Client: The target is a BadM/Rrf2 family transcriptional regulator from Alphaproteobacteria: MRLTQFTDFGLRALMRLAGAPDRAFATAELAREFGISRHHLAKVVARLASAGLVRTRRGGGGGLSLARPPEKITLGEVVRLLEADQALVECFATTGGGCTLLPDCRLKGRLARAEIAFLAELDRSTLADCAWKPRTA

The starting nanobody, numbered sequentially along its chain, is: EVQLVESGGGVVQPGRSLRLSCAASGFTLELYLMSWVRQAPGKGLEWIGDIALTSYTNYNPSLKSLVTISRDDSTNTLYLQMNSLRAEDTAIYYCAKAEYEDGENSFLWGKGTLVTVSS

Modelled complex:
Amino acid sequence: MRLTQFTDFGLRALMRLAGAPDRAFATAELAREFGISRHHLAKVVARLASAGLVRTRRGGGGGLSLARPPEKITLGEVVRLLEADQALVECFATTGGGCTLLPDCRLKGRLARAEIAFLAELDRSTLADCAWKPRTA
Amino acid sequence: EVQLVESGGGVVQPGRSLRLSCAASGFTLELYLMSWVRQAPGKGLEWIGDIALTSYTNYNPSLKSLVTISRDDSTNTLYLQMNSLRAEDTAIYYCAKAEYEDGENSFLWGKGTLVTVSS
């Protein structure tokens, strides 16, 4: 399984917020720290905010912070959220048309369990376990 | 089309319980922060609580012992369970879907359902 760039940006933002839970971050500030497009990060922030993982303070240029304690946010739930429309293999897609072994496709069952195991392993870790701070200058 | 339709309101006696429903369509309910809010006659909006991913809930501290928010992902439906109802719980009850646009939080509201608590 390979995570999307969208998920990578979301995980980076969340780990940074977890490393400094007492402050709020501007989206532009985070984009500069990670060297990524403000536009792409803004889309990630929108998804995280609408899911209730982050919140913003009112006012232009306000702050972004975690909506839950970082020890209450699992890596698995973040990945599930940010990868919600992805299928591991063609057999899991809505069309199902790429699997020539239907209807007796034993591979599909094995891959489904592997995906579940991957996410279950991420559920064993929290943002608090992965909190990130810049090193001191 | 994104829609939220509340139901289950009506007239109930004090001390009773009532469960409200919010049927969601046009989006996967479990992927969004969903809230219950109420407005008593002549009053402002009062936040009751919300539910997010993995059923993580937050409640208004003054209502926490009286309410429970849950959802059923198979029917895409949000619930509000209210216990030990009092006359001051008379209000229009709304469900709301969190949205985030242009760097600001906003909400999509349902039409509301009226609950009247009277003896």

Consultant: All structures and binding outcomes here are computer predictions, not measurements.

Client: The first variant is Ala98Lys/Tyr100His, in the binder's CDR3. The starting design has no reliable pose, so the old residues' contacts are unknown. Does predicted affinity rise or fall?

Consultant: It falls. This variant cannot be placed reliably either, so no contacts explain the loss. The starting design remains the running best.

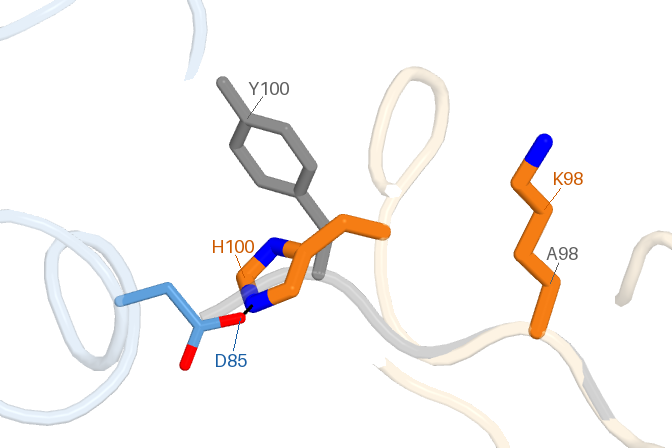
Ala98Lys/Tyr100His is overlaid near target Asp85, with old side chains in gray, new ones in orange and target residues in blue. Dashes in these pictures mark polar contacts in a single prediction; the text goes by what most predictions agree on, which may be fewer bonds.

Client: Tyr32Phe/Gly103Arg changes CDR1 and CDR3, again with no known contacts. Is modelled binding stronger or weaker?

Consultant: Weaker. There is still no dependable pose to suggest why, and both substitutions are dropped.

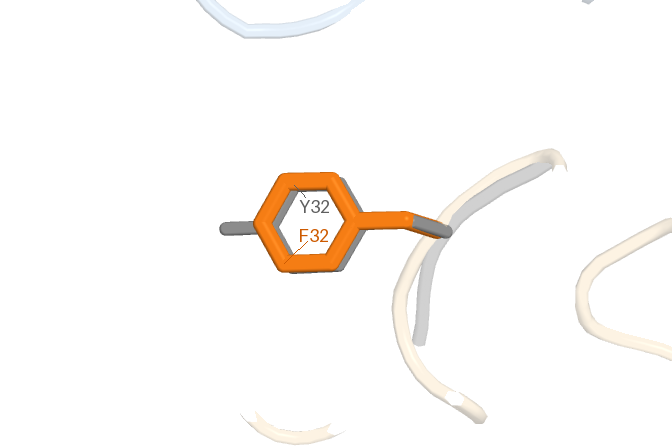
Tyr32Phe is shown in overlay, with no target residue close enough to draw.

Client: Would Thr54Gly/Ala98Lys, in CDR2 and CDR3 of that same unplaced design, strengthen the predicted grip?

Consultant: Yes, and the binder now takes a definite pose. Its Gly54 grazes target Glu77, while Lys98 rests against target Ser50. Removing the threonine side chain may let CDR2 approach more closely, but neither substitution is tested alone. Both enter the running best.

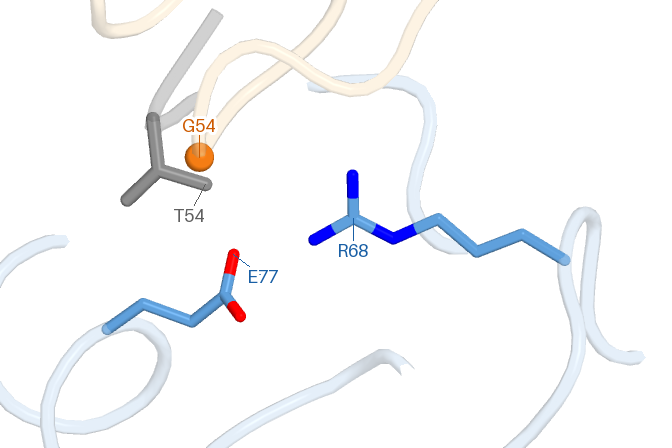
Thr54Gly appears beside target Arg68 and Glu77.

Client: Next is Leu53Ile/Tyr56Phe/Gly103Ser. Binder Leu53 nestles against the target's Leu53, Glu77 and Leu81, and its backbone hydrogen-bonds to Arg68. Binder Tyr56 lies against target Arg68, Pro69 and Lys72, while Gly103 brushes target Arg58. Is this likely to harm binding?

Consultant: Yes, the predicted harm is large, and the pose becomes uncertain. Isoleucine branches nearer the backbone and may fit leucine's site poorly, though the lost tyrosine hydroxyl or glycine flexibility could also matter.

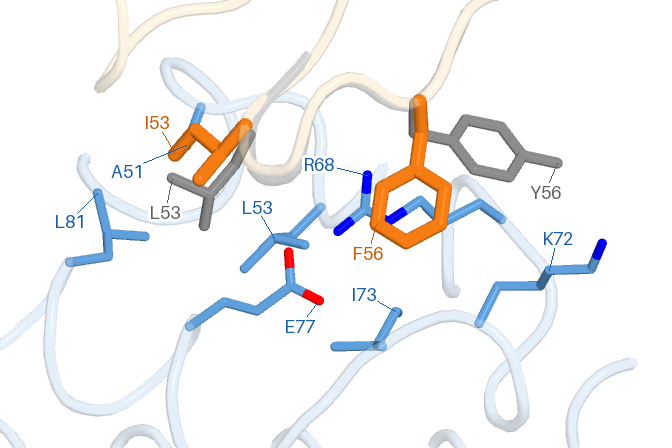
Leu53Ile/Tyr56Phe is superimposed near target Leu53, Arg68, Lys72, Glu77 and Leu81.

Client: Evaluate Ala52Ile/Tyr100Arg/Gly103Ser. Binder Ala52 lightly touches target Ala51 and Gly52, and Gly103 skims target Arg58. Binder Tyr100 covers target Ala46, Ala49 and Thr56, with its backbone hydrogen-bonded to Ser50.

Consultant: Computed affinity decreases sharply, and no trustworthy pose remains. Isoleucine might crowd a close approach, or arginine might suit the alanine-rich patch badly. The running best stands.

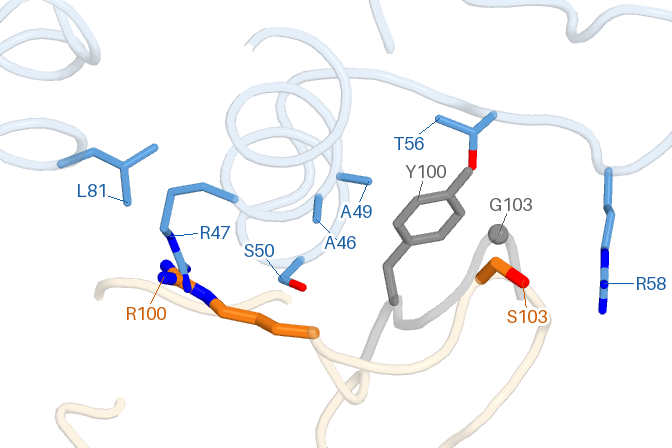
Tyr100Arg/Gly103Ser is overlaid near target Ala46, Ala49, Ser50, Thr56 and Arg58.

Client: Leu53Phe/Gly54Ala enlarges the binder leucine that meets target Leu53, Glu77 and Leu81, and the glycine beside Glu77. Is it better, worse or the same?

Consultant: Far worse in the prediction, with no settled placement. Both substitutions add bulk, so this part of CDR2 may have little spare room.

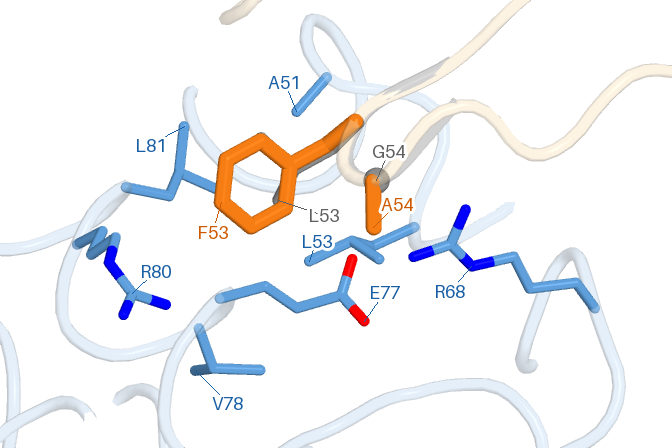
Leu53Phe/Gly54Ala is superimposed among target Leu53, Arg68, Glu77 and Leu81.

Client: Asn58Glu/Ser106Thr replaces binder residues in CDR2 and CDR3 that make no lasting contact with the target. Does it gain or lose affinity?

Consultant: Neither; predicted affinity is about the same. Binder Glu58 forms a salt bridge with target Arg55, while Thr106 stays unengaged. The attraction may only repay the cost of taking water away from the charges. Neither substitution is kept.

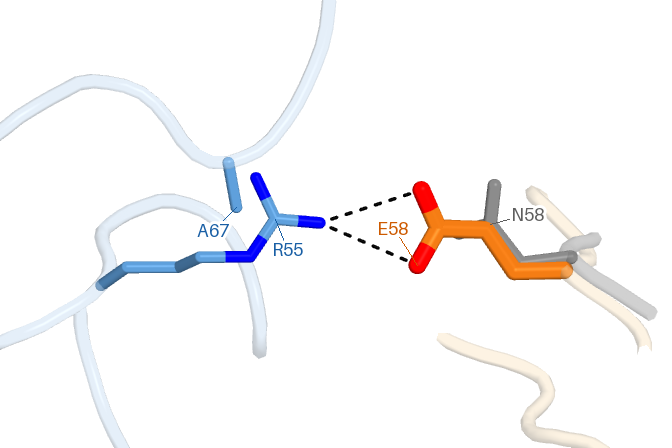
Asn58Glu is shown with target Arg55 and Ala67.

Client: Leu29Ile/Glu30Lys/Ser106Thr also changes residues without steady target contacts, in CDR1 and CDR3. Stronger or weaker?

Consultant: About equal, as modelled. The new residues remain out of contact, which probably explains why even a charge reversal matters little. Binder Leu53 gains a backbone-to-backbone hydrogen bond with target Ala51, without evident benefit, and the running best is unchanged.

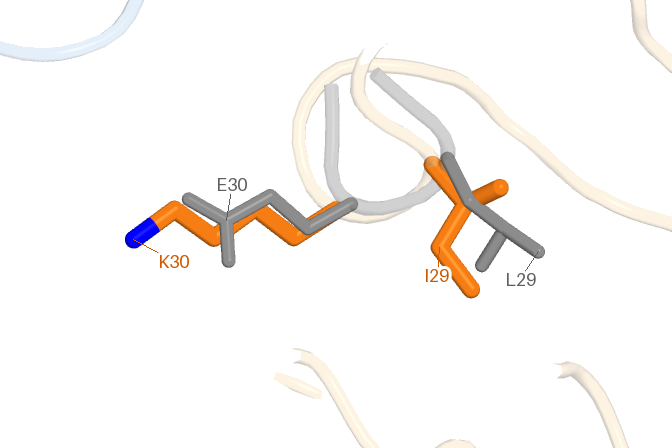
Leu29Ile/Glu30Lys appears with no target residue near enough to draw.

Client: Leu53Val/Tyr56Phe alters the binder leucine against target Leu53, Glu77 and Leu81, and the tyrosine along target Arg68, Pro69 and Lys72. Would it tighten the grip?

Consultant: No, the predicted grip is much weaker and the pose unreliable. Valine may be too short to reach the target's leucines. However, Tyr56Phe also accompanies the earlier isoleucine, so the missing hydroxyl could contribute to both losses.

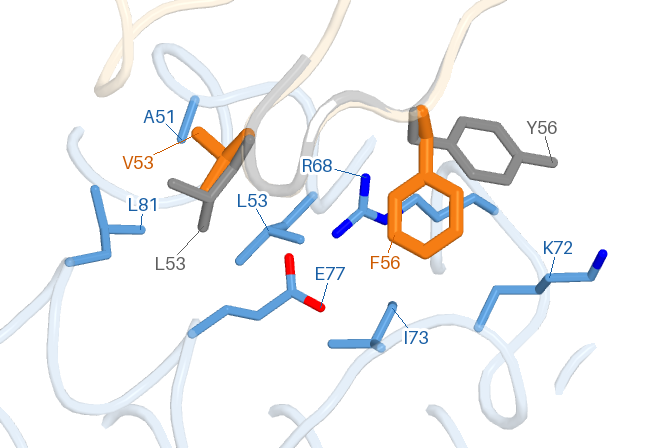
Leu53Val/Tyr56Phe is overlaid near target Leu53, Arg68, Lys72, Glu77 and Leu81.

Client: Tyr100Ala/Asn105Asp removes the binder ring lying over target Ala46, Ala49 and Thr56, and changes an asparagine that just reaches target Thr56. Is harm likely?

Consultant: No, a large benefit is predicted, and this becomes the running best. Binder Ala100 only grazes target Ala46, Arg47 and Ser50, and Asp105 brushes target Arg58. Meanwhile CDR2 settles in: binder Ala52 presses on target Gly52, and binder Leu53 adds packing and a backbone-to-backbone hydrogen bond with target Ala51. Losing the ring may let the binder seat better, and aspartate may complement the arginine's charge. Their shares cannot be separated.

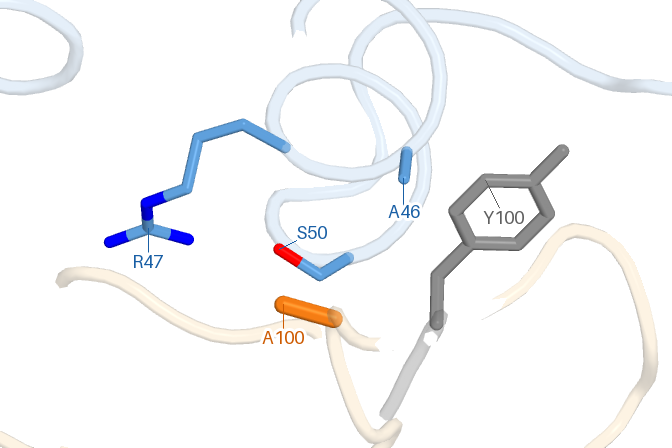
Tyr100Ala is superimposed beside target Ala46, Arg47 and Ser50.

Client: How does Tyr56Ser/Glu104Trp affect affinity? Binder Tyr56 lies along target Arg68, Pro69 and Lys72, and Glu104 lightly meets target Arg58.

Consultant: Predicted affinity drops steeply, leaving no clear pose. Serine cannot cover proline and long basic side chains as a ring can, which is a plausible cause. Tryptophan also replaces a negative charge near the arginine with considerable bulk.

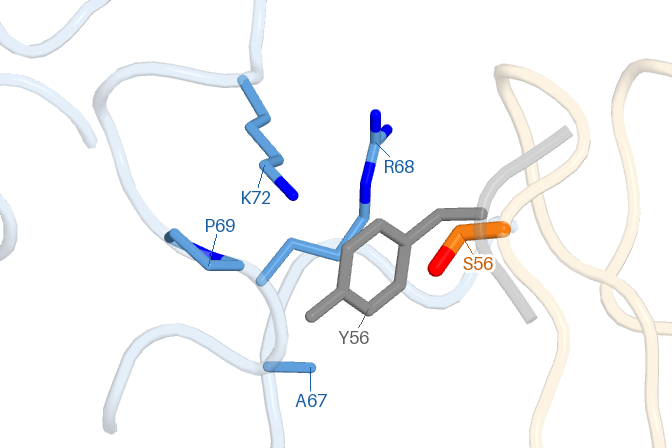
Tyr56Ser is shown with target Ala67, Arg68, Pro69 and Lys72.

Client: Consider Leu33Tyr/Gly54Ile/Gly103Arg. Binder Leu33, in CDR1, sits on target Gly52 and shares a backbone hydrogen bond with Ser50. The binder's Gly54 backbone now bonds to target Glu77, and Gly103 skims target Arg58. Better, worse or the same?

Consultant: Far worse by prediction, and the binder cannot be placed with confidence. Every substitution adds bulk, so crowding is plausible, as is repulsion between the new arginine and target Arg58.

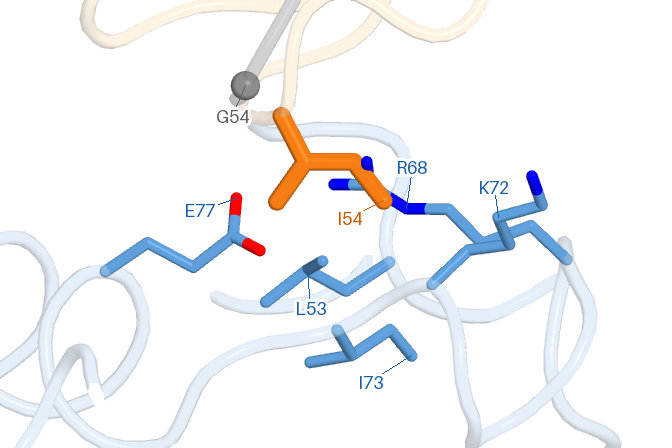
Gly54Ile is overlaid among target Leu53, Arg68, Lys72, Ile73 and Glu77.

Client: Ala100Val/Gly103Asn replaces the binder alanine grazing target Ala46, Arg47 and Ser50, and the glycine near target Arg58. Is affinity gained or lost?

Consultant: Lost, in the model. Binder Val100 packs more fully against those same neighbors, while Asn103 has no steady contact. Extra packing is evidently not enough; valine's branching or the loss of glycine may disturb the loop's shape.

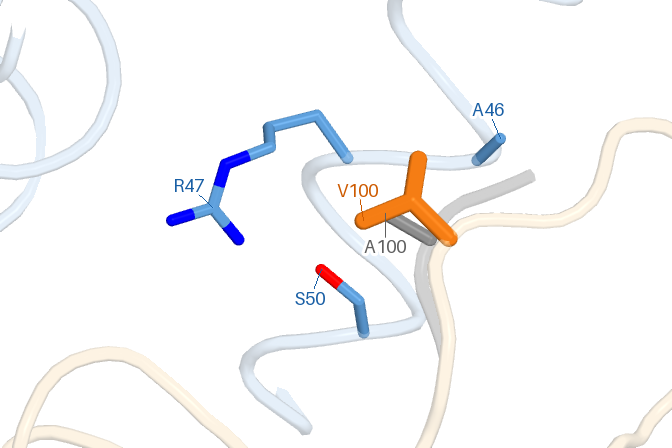
Ala100Val appears beside target Ala46, Arg47 and Ser50.

Client: Tyr56Ser/Asp102Arg changes the binder ring on target Arg68, Pro69 and Lys72, plus a CDR3 aspartate just touching target Ala46. Stronger or weaker binding?

Consultant: Much weaker, as computed, with no dependable pose. Both variants carrying Tyr56Ser fare badly, which suggests the ring matters, although each also removes a negative charge from CDR3.

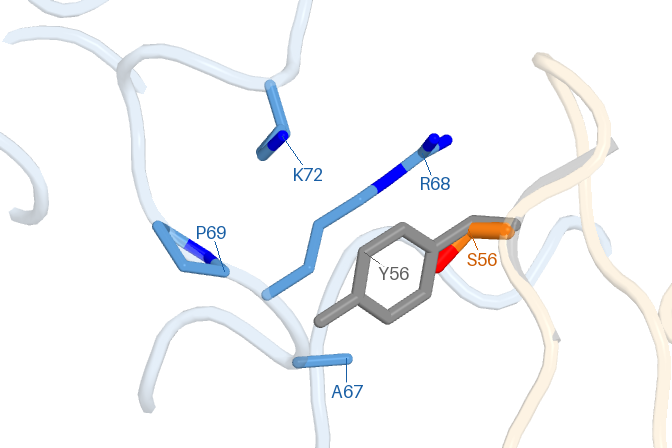
Tyr56Ser is superimposed near target Ala67, Arg68, Pro69 and Lys72.

Client: Would Lys98Ser/Glu104Asp strengthen the grip? Binder Lys98 leans on target Ser50, and Glu104 brushes target Arg58.

Consultant: No, the predicted grip weakens greatly. Yet binder Ser98 still meets target Ser50, and Asp104 forms a salt bridge with target Arg58. Binder Ala100 also gains packing against target Ala49 and Ser50, as does Glu101 against target Arg47. These contacts do not explain the loss.

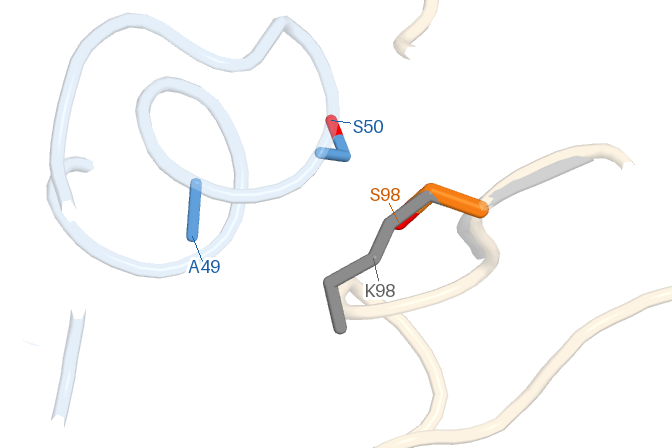
Lys98Ser is shown with target Ala49 and Ser50.

Client: Is Leu53Arg/Glu99Arg likely to be harmful? Binder Leu53 sits among target Ala51, Leu53, Glu77 and Leu81, its backbone bonded to Ala51 and Arg68. Binder Glu99 only grazes target Ser50.

Consultant: Yes, severe harm is predicted, with no credible pose. Arginine probably fits poorly in the leucine's largely nonpolar site, even with target Glu77 nearby. The charge reversal at binder position 99 may contribute.

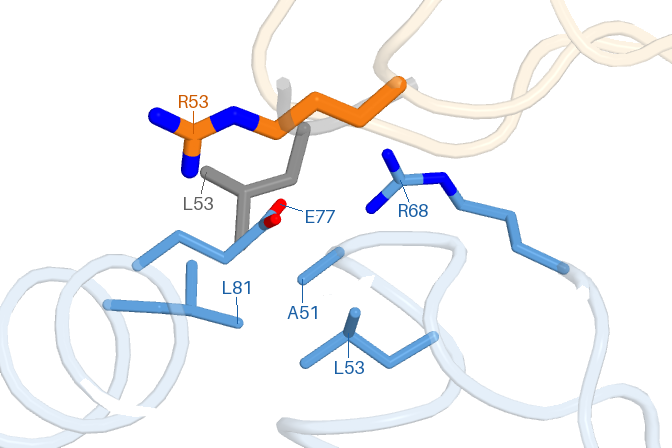
Leu53Arg appears among target Ala51, Leu53, Arg68, Glu77 and Leu81.

Client: Assess Ala100Met/Gly103Thr. The binder's alanine lightly touches target Ala46, Arg47 and Ser50, and its glycine just reaches target Arg58.

Consultant: Expected affinity decreases. Binder Met100 lies against target Arg47 and Ser50, while Thr103 makes no lasting contact. As with Ala100Val/Gly103Asn, either a larger hydrophobic residue or the loss of glycine could be responsible. The running best stays.

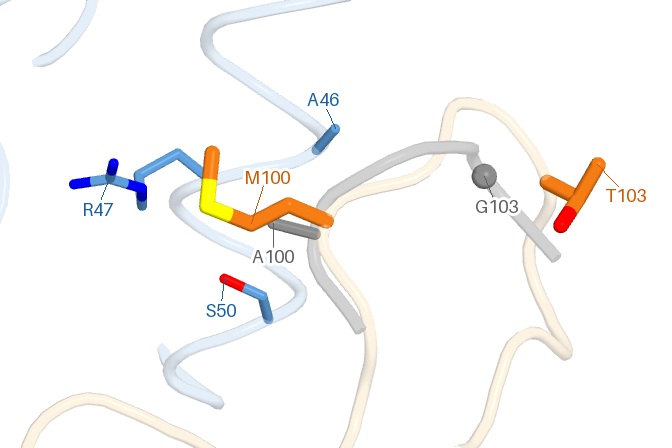
Ala100Met/Gly103Thr is shown with target Ala46, Arg47 and Ser50.

Client: Take Tyr56Trp/Glu99His/Ala100Asn. Binder Tyr56 rests on target Arg68, Pro69 and Lys72, Glu99 skims target Ser50, and Ala100 grazes target Ala46, Arg47 and Ser50. Better, worse or the same as the running best?

Consultant: Better in the prediction, and all three are kept. Binder Trp56 holds the tyrosine's partners, and His99 still only skims target Ser50. Binder Asn100 packs against target Ala46 and Ala49, hydrogen-bonds to Thr56, and bonds through its backbone to Ser50. Binder Lys98 trades its packing on target Ser50 for a hydrogen bond to the Ala49 backbone, while binder Leu53 loses its packing on target Ala51. The broader ring and the asparagine's polar bonds are plausible contributors, but neither is isolated.

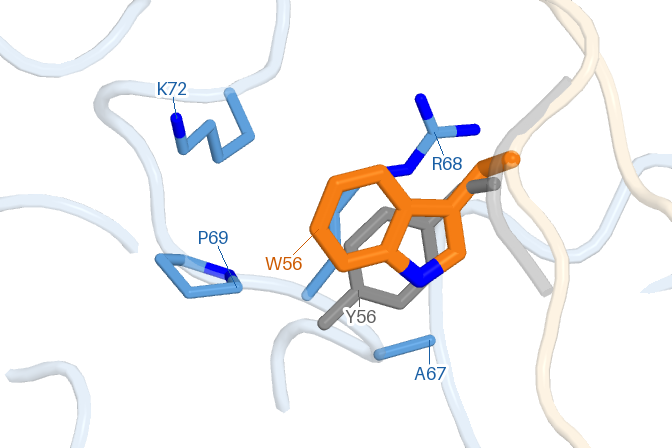
Tyr56Trp appears beside target Ala67, Arg68, Pro69 and Lys72.

Client: Which design is best overall?

Consultant: That one, with a confidently modelled interface and far better predicted binding than the start. It carries Thr54Gly/Tyr56Trp/Ala98Lys/Glu99His/Tyr100Asn/Asn105Asp: EVQLVESGGGVVQPGRSLRLSCAASGFTLELYLMSWVRQAPGKGLEWIGDIALGSWTNYNPSLKSLVTISRDDSTNTLYLQMNSLRAEDTAIYYCAKKHNEDGEDSFLWGKGTLVTVSS

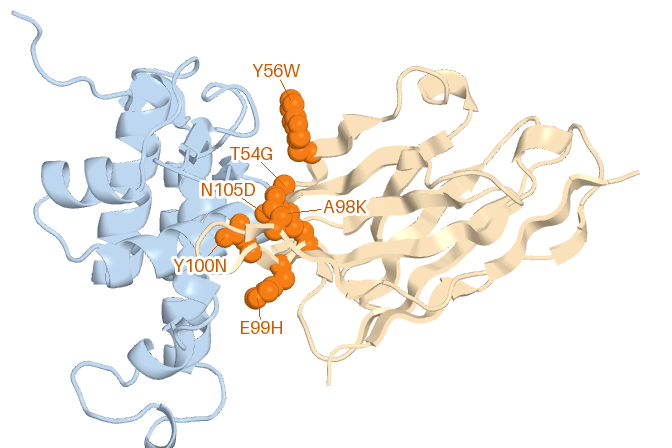
The whole final complex shows the target in pale blue, the binder in pale orange and side chains that differ from the start as orange spheres.

Client: What does this target want from a binder?

Consultant: In CDR2, the predictions favor leucine at 53, against target Leu53, Glu77 and Leu81, with its backbone bonded to Ala51 and Arg68. They favor small neighbors, binder Ala52 and Gly54, and tryptophan or tyrosine at 56 across target Arg68, Pro69 and Lys72. CDR1 adds Leu31 against target Leu81, Tyr32 against target Ser50, and Leu33 on target Gly52 with a backbone bond to Ser50.

In CDR3, they favor lysine at 98, reaching the target's Ala49 backbone, and a compact residue at 100: alanine or, in the best design, asparagine bonding to target Thr56. Binder Gly103 also bonds to that threonine, and Glu104 lies against target Arg58.

The predictions argue against replacing binder Leu53 or Gly103, enlarging Ala52 or Gly54, and putting serine or phenylalanine at 56, serine at 98, or valine or methionine at 100. These preferences are inferred from combined substitutions, and an added salt bridge or extra packing does not guarantee better predicted binding.